The target is a protein of the WXG100 family, a group of helical proteins associated with bacterial type VII secretion. Its binding site is a largely helical surface, rich in leucine, alanine and valine and interspersed with charged side chains. The binder is a 63-residue minibinder with two helices.

Target sequence: MSDHGMSHVSGIQAGRDVRIEQSTVTVGHSTATGAPVSTEYATAVAELRRAVSLLVGELRKNEEQYEDGAELVEAGERIEAELDRDEPRWSSIQRWLGFIAPGVHATAAVAADVEAIQGGVTTLLTALI

Starting binder: KEIIYALISILFILGLIRQSKIEKLKKKAGGGDEKKVEEEIKKINEKFSSPFSSILSIIKKLS

The predicted pose of the binder on its target:
Amino acid sequence: MSDHGMSHVSGIQAGRDVRIEQSTVTVGHSTATGAPVSTEYATAVAELRRAVSLLVGELRKNEEQYEDGAELVEAGERIEAELDRDEPRWSSIQRWLGFIAPGVHATAAVAADVEAIQGGVTTLLTALI
Amino acid sequence: KEIIYALISILFILGLIRQSKIEKLKKKAGGGDEKKVEEEIKKINEKFSSPFSSILSIIKKLS
């Protein structure tokens, strides 16, 4: 019971597909309700894919600045490839993100405002509640 | 559930990169490049703004 009925989802989004009139283009699921993958999931995957592409681009541009820059880029590229699968293996994606985050953190941290960055992320997450 | 963790993770990583780029620009700019630095910071903010907003919105919907 992962999503609807009496839960939060049902209370806000009818539990089905509040974006029923999506703009369509979609890969064989331009329609209505009951897509094999929920619209919220598909949207989340697409946005994560875009964010990872931005990440890979930034890592490539600044590869020299990272101790293991080439390995960070490779990990990002693997996440991109995984997100292109019909069913991404999330444990793999989480593992690669867990590898990239410390590499970026260590490089960005230095005397920089890592605590400010972490605080900013925490503030954003708190605002979501 | 796993998607939410991945989205939070990427937000954190992009935030680190964004801030690192801005701070590097500020350190470089000690020499009176203020207009150029301001323009570069604006570009960085614009580049990251859309992914941040979109991902936050999705996390909010999923949580």

Every structure and binding outcome here comes from computation, and none from measurement. Each trial alters the parent sequence, meaning the best binder so far. Changes are always to the binder, and target residues are identified as such.

## Trial 1

What does K47L+F48P do in helix 2?

Result: It is predicted to destabilize the complex greatly. In the parent sequence, K47 forms a salt bridge with target E58, and both K47 and F48 rest against target L54. The variant cannot be placed reliably. Leucine cannot make that bridge and proline tends to break helices, so either change could be responsible.

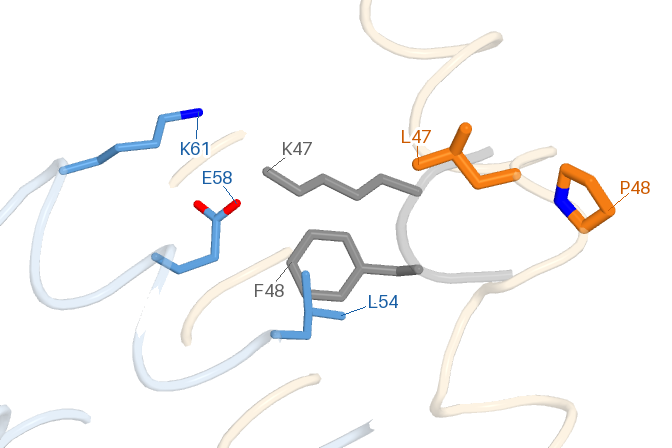
K47L+F48P overlaid on the parent's pose near target L54, E58 and K61, with old side chains gray, new ones orange and target residues blue. Each close-up shows one of several predicted models, with close polar atoms joined by dashes; a bond that most other predictions lack is treated as absent in the text.

## Trial 2

How does E23S+K24Y fare, late in helix 1?

Result: It is computed to be about neutral and is not kept. E23 lies against target A112, whereas serine only grazes target A111. Tyrosine gives up K24's hydrogen bond to target Q65 and finds no lasting partner, while binder I13 gains contact with target L97. The original contacts at 23 and 24 appear dispensable.

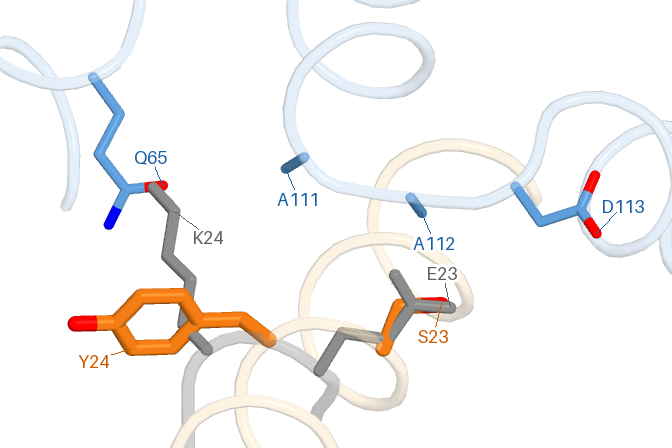
E23S+K24Y beside target Q65, A111, A112 and D113.

## Trial 3

What follows from K24Q+K47R, one change in each helix?

Result: Predicted binding is essentially unchanged, and the parent sequence stays. Glutamine preserves the hydrogen bond to target Q65. Arginine no longer leans on target L54 but retains the salt bridge to target E58, still near the positive target K61. Similar polar contacts plausibly explain the similar outcome.

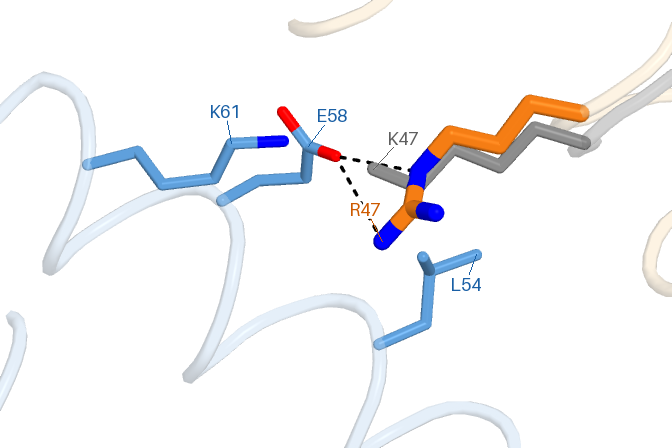
K47R with target L54, E58 and K61.

## Trial 4

What happens with S54L+I55R in helix 2?

Result: The pair is computed to be strongly unfavorable. Beforehand, S54 sits against target E47, and I55 brushes target E47 and A51. Afterward, no dependable binding arrangement emerges. Added bulk at 54 or charge at 55 may fit poorly, but the trial cannot separate them.

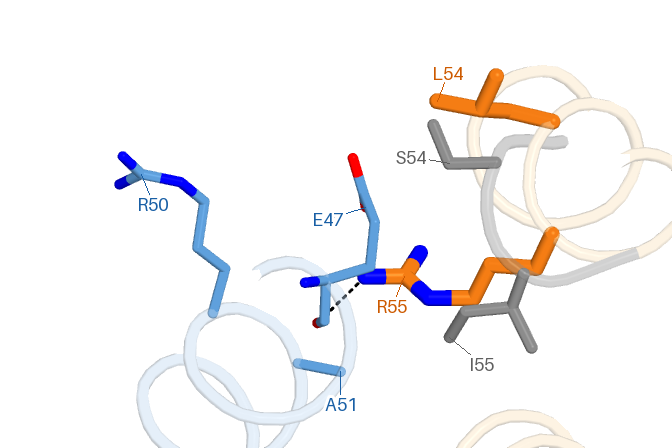
S54L+I55R near target E47, R50 and A51.

## Trial 5

How does the complex respond to E23K+F48M?

Result: The variant is a poorer predicted binder. Its position on the target is uncertain. Lysine reverses a helix 1 charge beside target A112, and flexible methionine replaces the helix 2 ring that meets target L54 and E58. Both variants lacking F48 have fared poorly, which hints that the ring matters, though each carries another change.

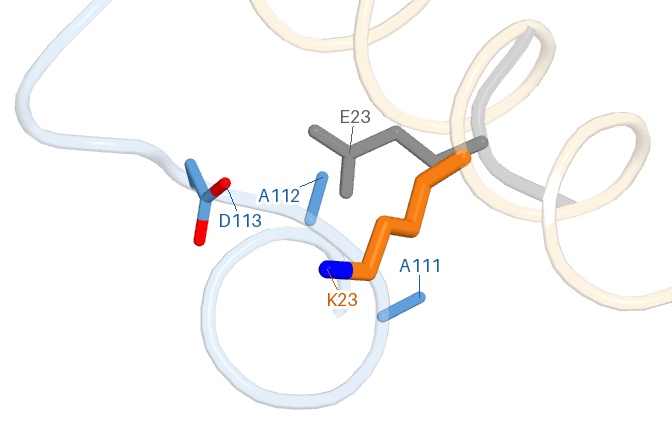
E23K beside target A111, A112 and D113.

## Trial 6

What comes of K1E+L16Y+K21L, at the N-terminus and in helix 1?

Result: The combination is predicted to stabilize the complex and becomes the parent sequence. Tyrosine keeps leucine's contacts with target H105 and I117 and exchanges target V104 for V121. L21 loses a salt bridge to target E58 but also removes a positive charge near target K61. Position 1 has no lasting contact either way. The larger ring or reduced repulsion could explain the gain.

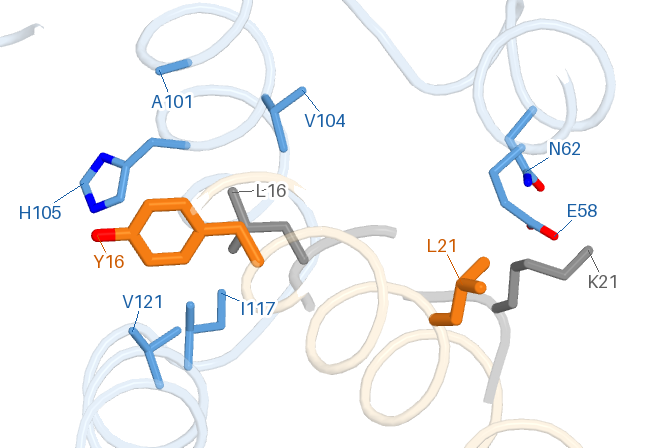
L16Y+K21L among target E58, N62, V104, H105, I117 and V121.

## Trial 7

What does I13G alone do in helix 1?

Result: It yields a far poorer predicted binder. I13 nestles among target L55, L97, I100 and A101, and with glycine the binder has no reliable placement. Removing the side chain probably leaves this nonpolar patch unfilled, and glycine may also loosen the helix.

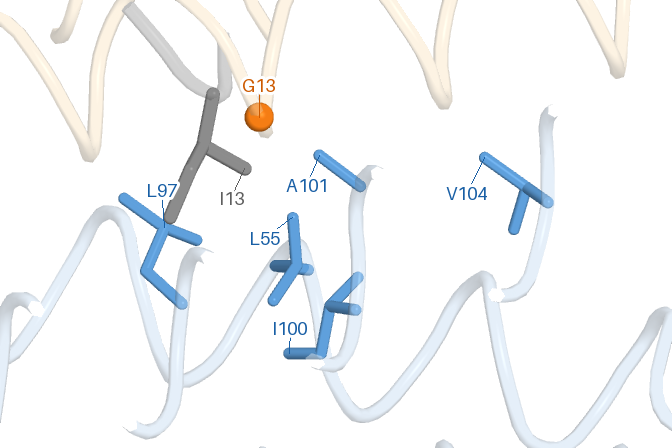
I13G with target L55, L97, I100, A101 and V104.

## Trial 8

How does helix 1 take F12T+R18T?

Result: The changes are computed to be unfavorable. F12 covers target V121 and L125, while the smaller, more polar threonine makes no sustained contact. Binder L14 also loses target L54. Position 18 does not engage the target in either form, so the missing ring is the likelier cause, though it is not tested alone.

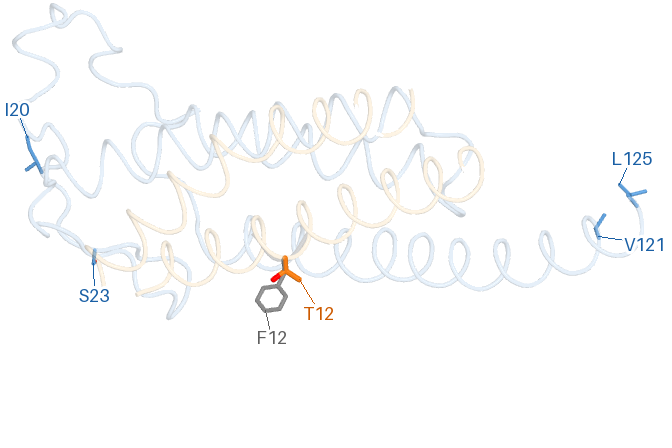
F12T near target V121 and L125.

## Trial 9

What is the effect of G15F in helix 1?

Result: This is a better predicted binder, and the change is carried forward. Glycine only skims target V121, whereas phenylalanine lies against target G120 and L124. Since the target's glycine has no side chain, it plausibly leaves room for a ring. Binder I8 and F12 also gain contacts with target L128 and L124, respectively, and binder S20 hydrogen-bonds to the backbone of target A108.

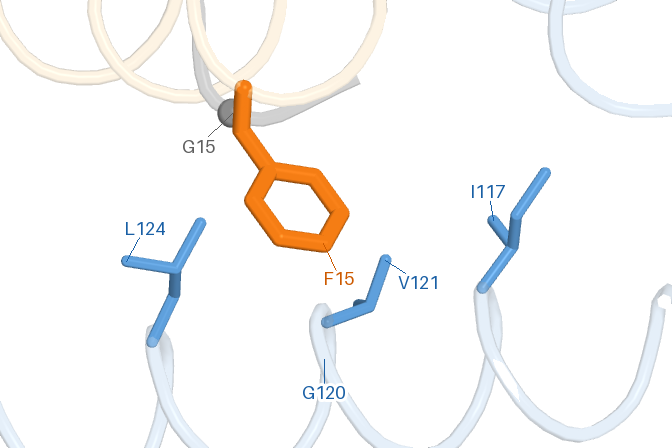
G15F beside target I117, G120, V121 and L124.

## Trial 10

Where does A6M+I10L+L56M lead, with changes in both helices?

Result: It is predicted to destabilize the complex severely. M6 reaches beyond target W90 to target L48, I93, Q94 and L97. Meanwhile, position 10 loses target L48, position 56 trades target L128 for L124, and binder S9, L14 and K61 each lose a contact. The longer M6 may disturb neighboring packing, but no change is isolated. A wider reach at one position does not ensure a better interface.

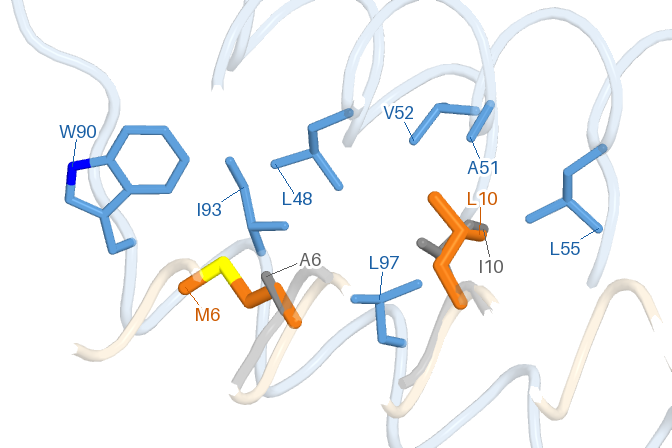
A6M+I10L among target L48, A51, V52, L55, W90, I93 and L97.

## Trial 11

What happens when helix 1 receives E2K+I17K?

Result: The pair is computed to be highly unfavorable. In the parent sequence, E2 touches target W90, and I17 touches target E58 and V104. The variant's docking is unresolved. Although lysine might pair with target E58, its charge may suit the nonpolar target V104 poorly. The charge reversal at position 2 could also contribute.

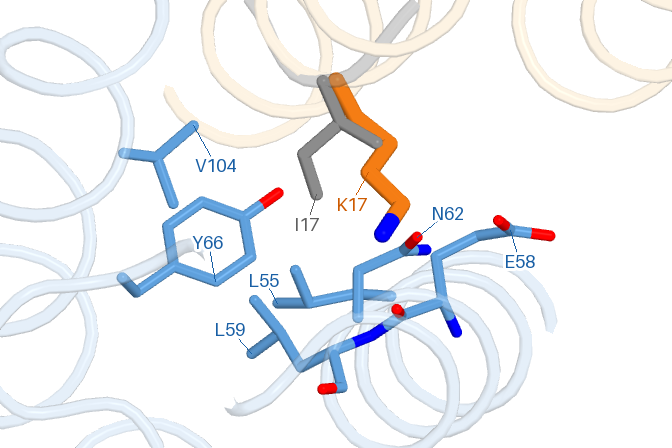
I17K overlaid on the parent's pose near target L55, E58, L59, N62, Y66 and V104.

## Trial 12

How does S9E+K24V play out in helix 1?

Result: It is computed to be favorable, and both changes join the parent sequence. E9 meets target L97, as serine does. V24 lightly touches target Q65 and A111, where lysine brushes target N62 and Q65. Binder S20 swaps its hydrogen bond to target A108 for packing, and binder A6 and Y16 each lose a contact. These contacts do not clearly explain the gain.

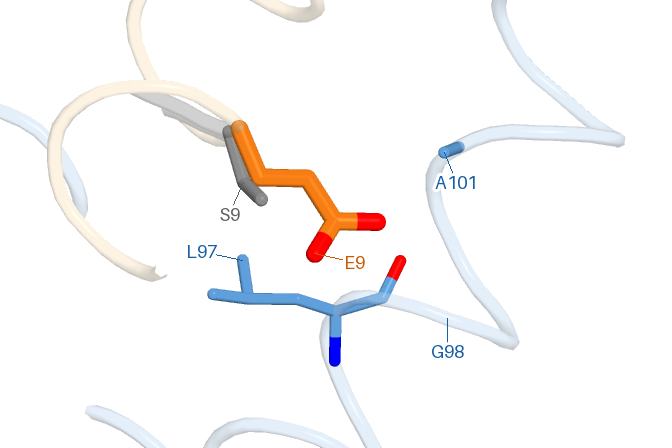
S9E with target L97, G98 and A101.

## Trial 13

What does I55L+S63Q do, in helix 2 and at the C-terminus?

Result: The pair is predicted to stabilize the complex and is kept. Position 55 moves from target E47 to A51, arguably a better partner for a nonpolar side chain. Q63 just reaches target L128, where serine has no regular contact. Binder K27 gains a hydrogen bond to the backbone of target A111, while binder S54 eases off target E47. Either change may contribute.

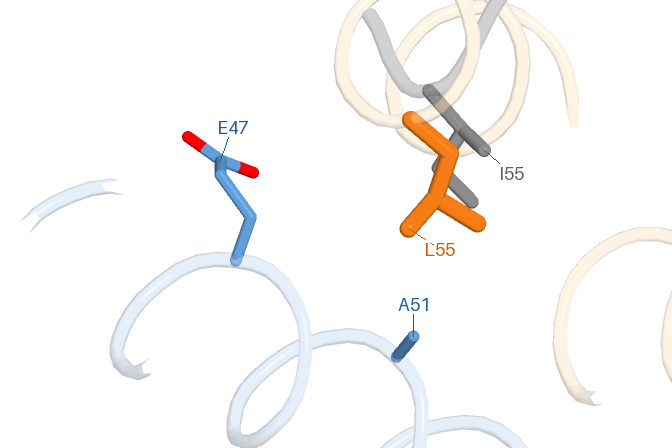
I55L beside target E47 and A51.

## Trial 14

What follows from L14F+S54K, one in each helix?

Result: The variant is a much poorer predicted binder. L14 fits against target A51, L54 and L55, while S54 only grazes target E47. No trustworthy arrangement is found after the changes. A rigid ring may crowd the leucine's space, or position 54 may need to stay small, which would also fit trial 4.

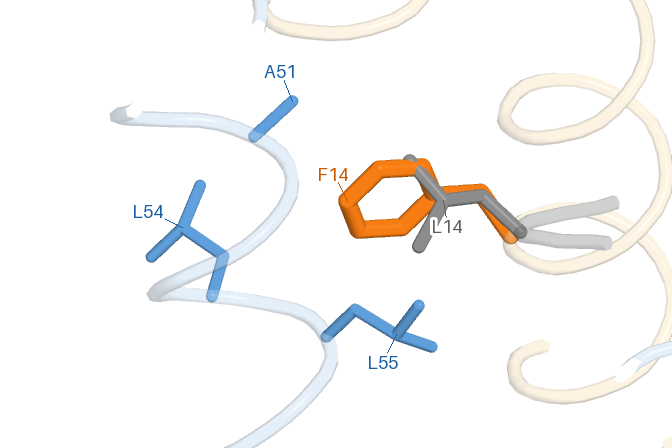
L14F with target A51, L54 and L55.

## Trial 15

How does I13E alone fare in helix 1?

Result: It is predicted to destabilize the complex. Isoleucine contacts target L55, I100, A101 and V104, but glutamate contacts only target L97, and the binder shifts. Binder E2 and I3 lose contacts, while others appear, including a hydrogen bond from binder E9 to target Q94. Together with I13G, this suggests that the patch needs nonpolar bulk.

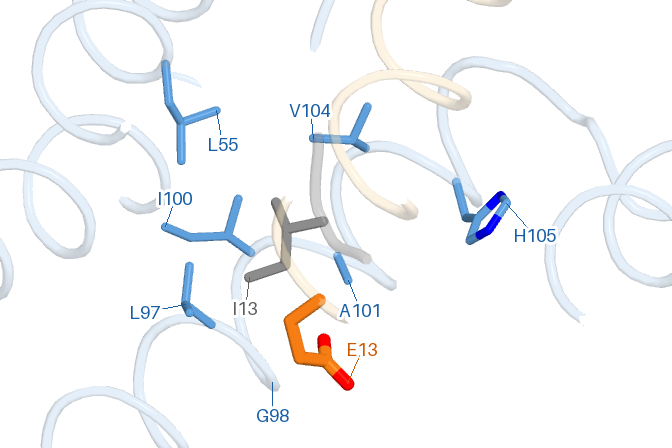
I13E among target L55, L97, I100, A101 and V104.

## Trial 16

What comes of E1V+L55I, at the N-terminus and in helix 2?

Result: The combination is computed to be very unfavorable, so the parent sequence stands. Position 1 still has no stable partner. Position 55 returns from target A51 to E47, and contacts gained by binder I8, S54 and K60 evidently do not compensate. This mirrors trial 13 and supports leucine at 55, although neither trial tests it alone.

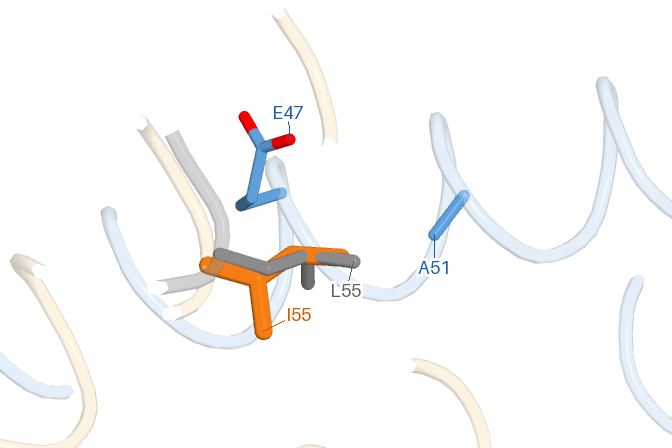
L55I near target E47 and A51.

## What the target wants

The best design comes from trial 13 and is a far better predicted binder than the start. It carries K1E+S9E+G15F+L16Y+K21L+K24V+I55L+S63Q.

Final binder: EEIIYALIEILFILFYIRQSLIEVLKKKAGGGDEKKVEEEIKKINEKFSSPFSSLLSIIKKLQ

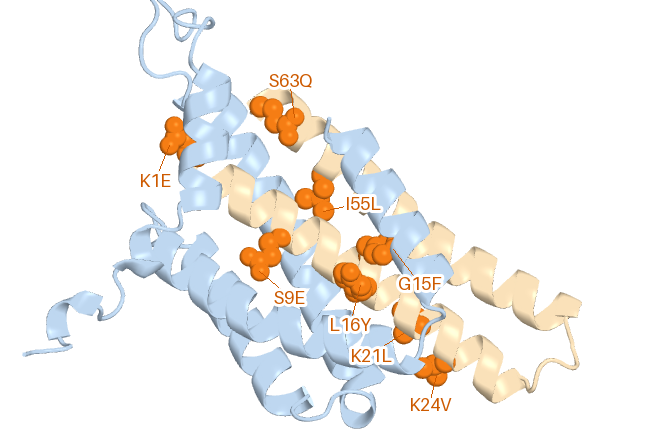
The final complex, with the target pale blue, the binder pale orange and side chains that differ from the start as orange spheres.

The predictions favor a long nonpolar face on helix 1. Binder I3, L7, I10 and L14 follow the target from Y41 to L55, while I13 and I17 reach target V104. Single changes give the firmest lessons: nonpolar bulk at 13, and phenylalanine over glycine at 15. The rings of binder F12, F15 and Y16 together cover target H105 and the surface from target I117 to L128.

On helix 2, the favored design has a positive side chain at 47 beside target E58, phenylalanine at 48 against target L54, leucine at 55 against target A51, and nonpolar L56 and I59 against target L128. Binder position 24, in contrast, accepts varied side chains.

The predictions argue against glycine or glutamate at 13. Less certainly, because these changes come in groups, they disfavor removing the rings at 12 and 48, putting proline in helix 2, placing positive charge at 17 or 55, and enlarging positions 6, 14 or 54.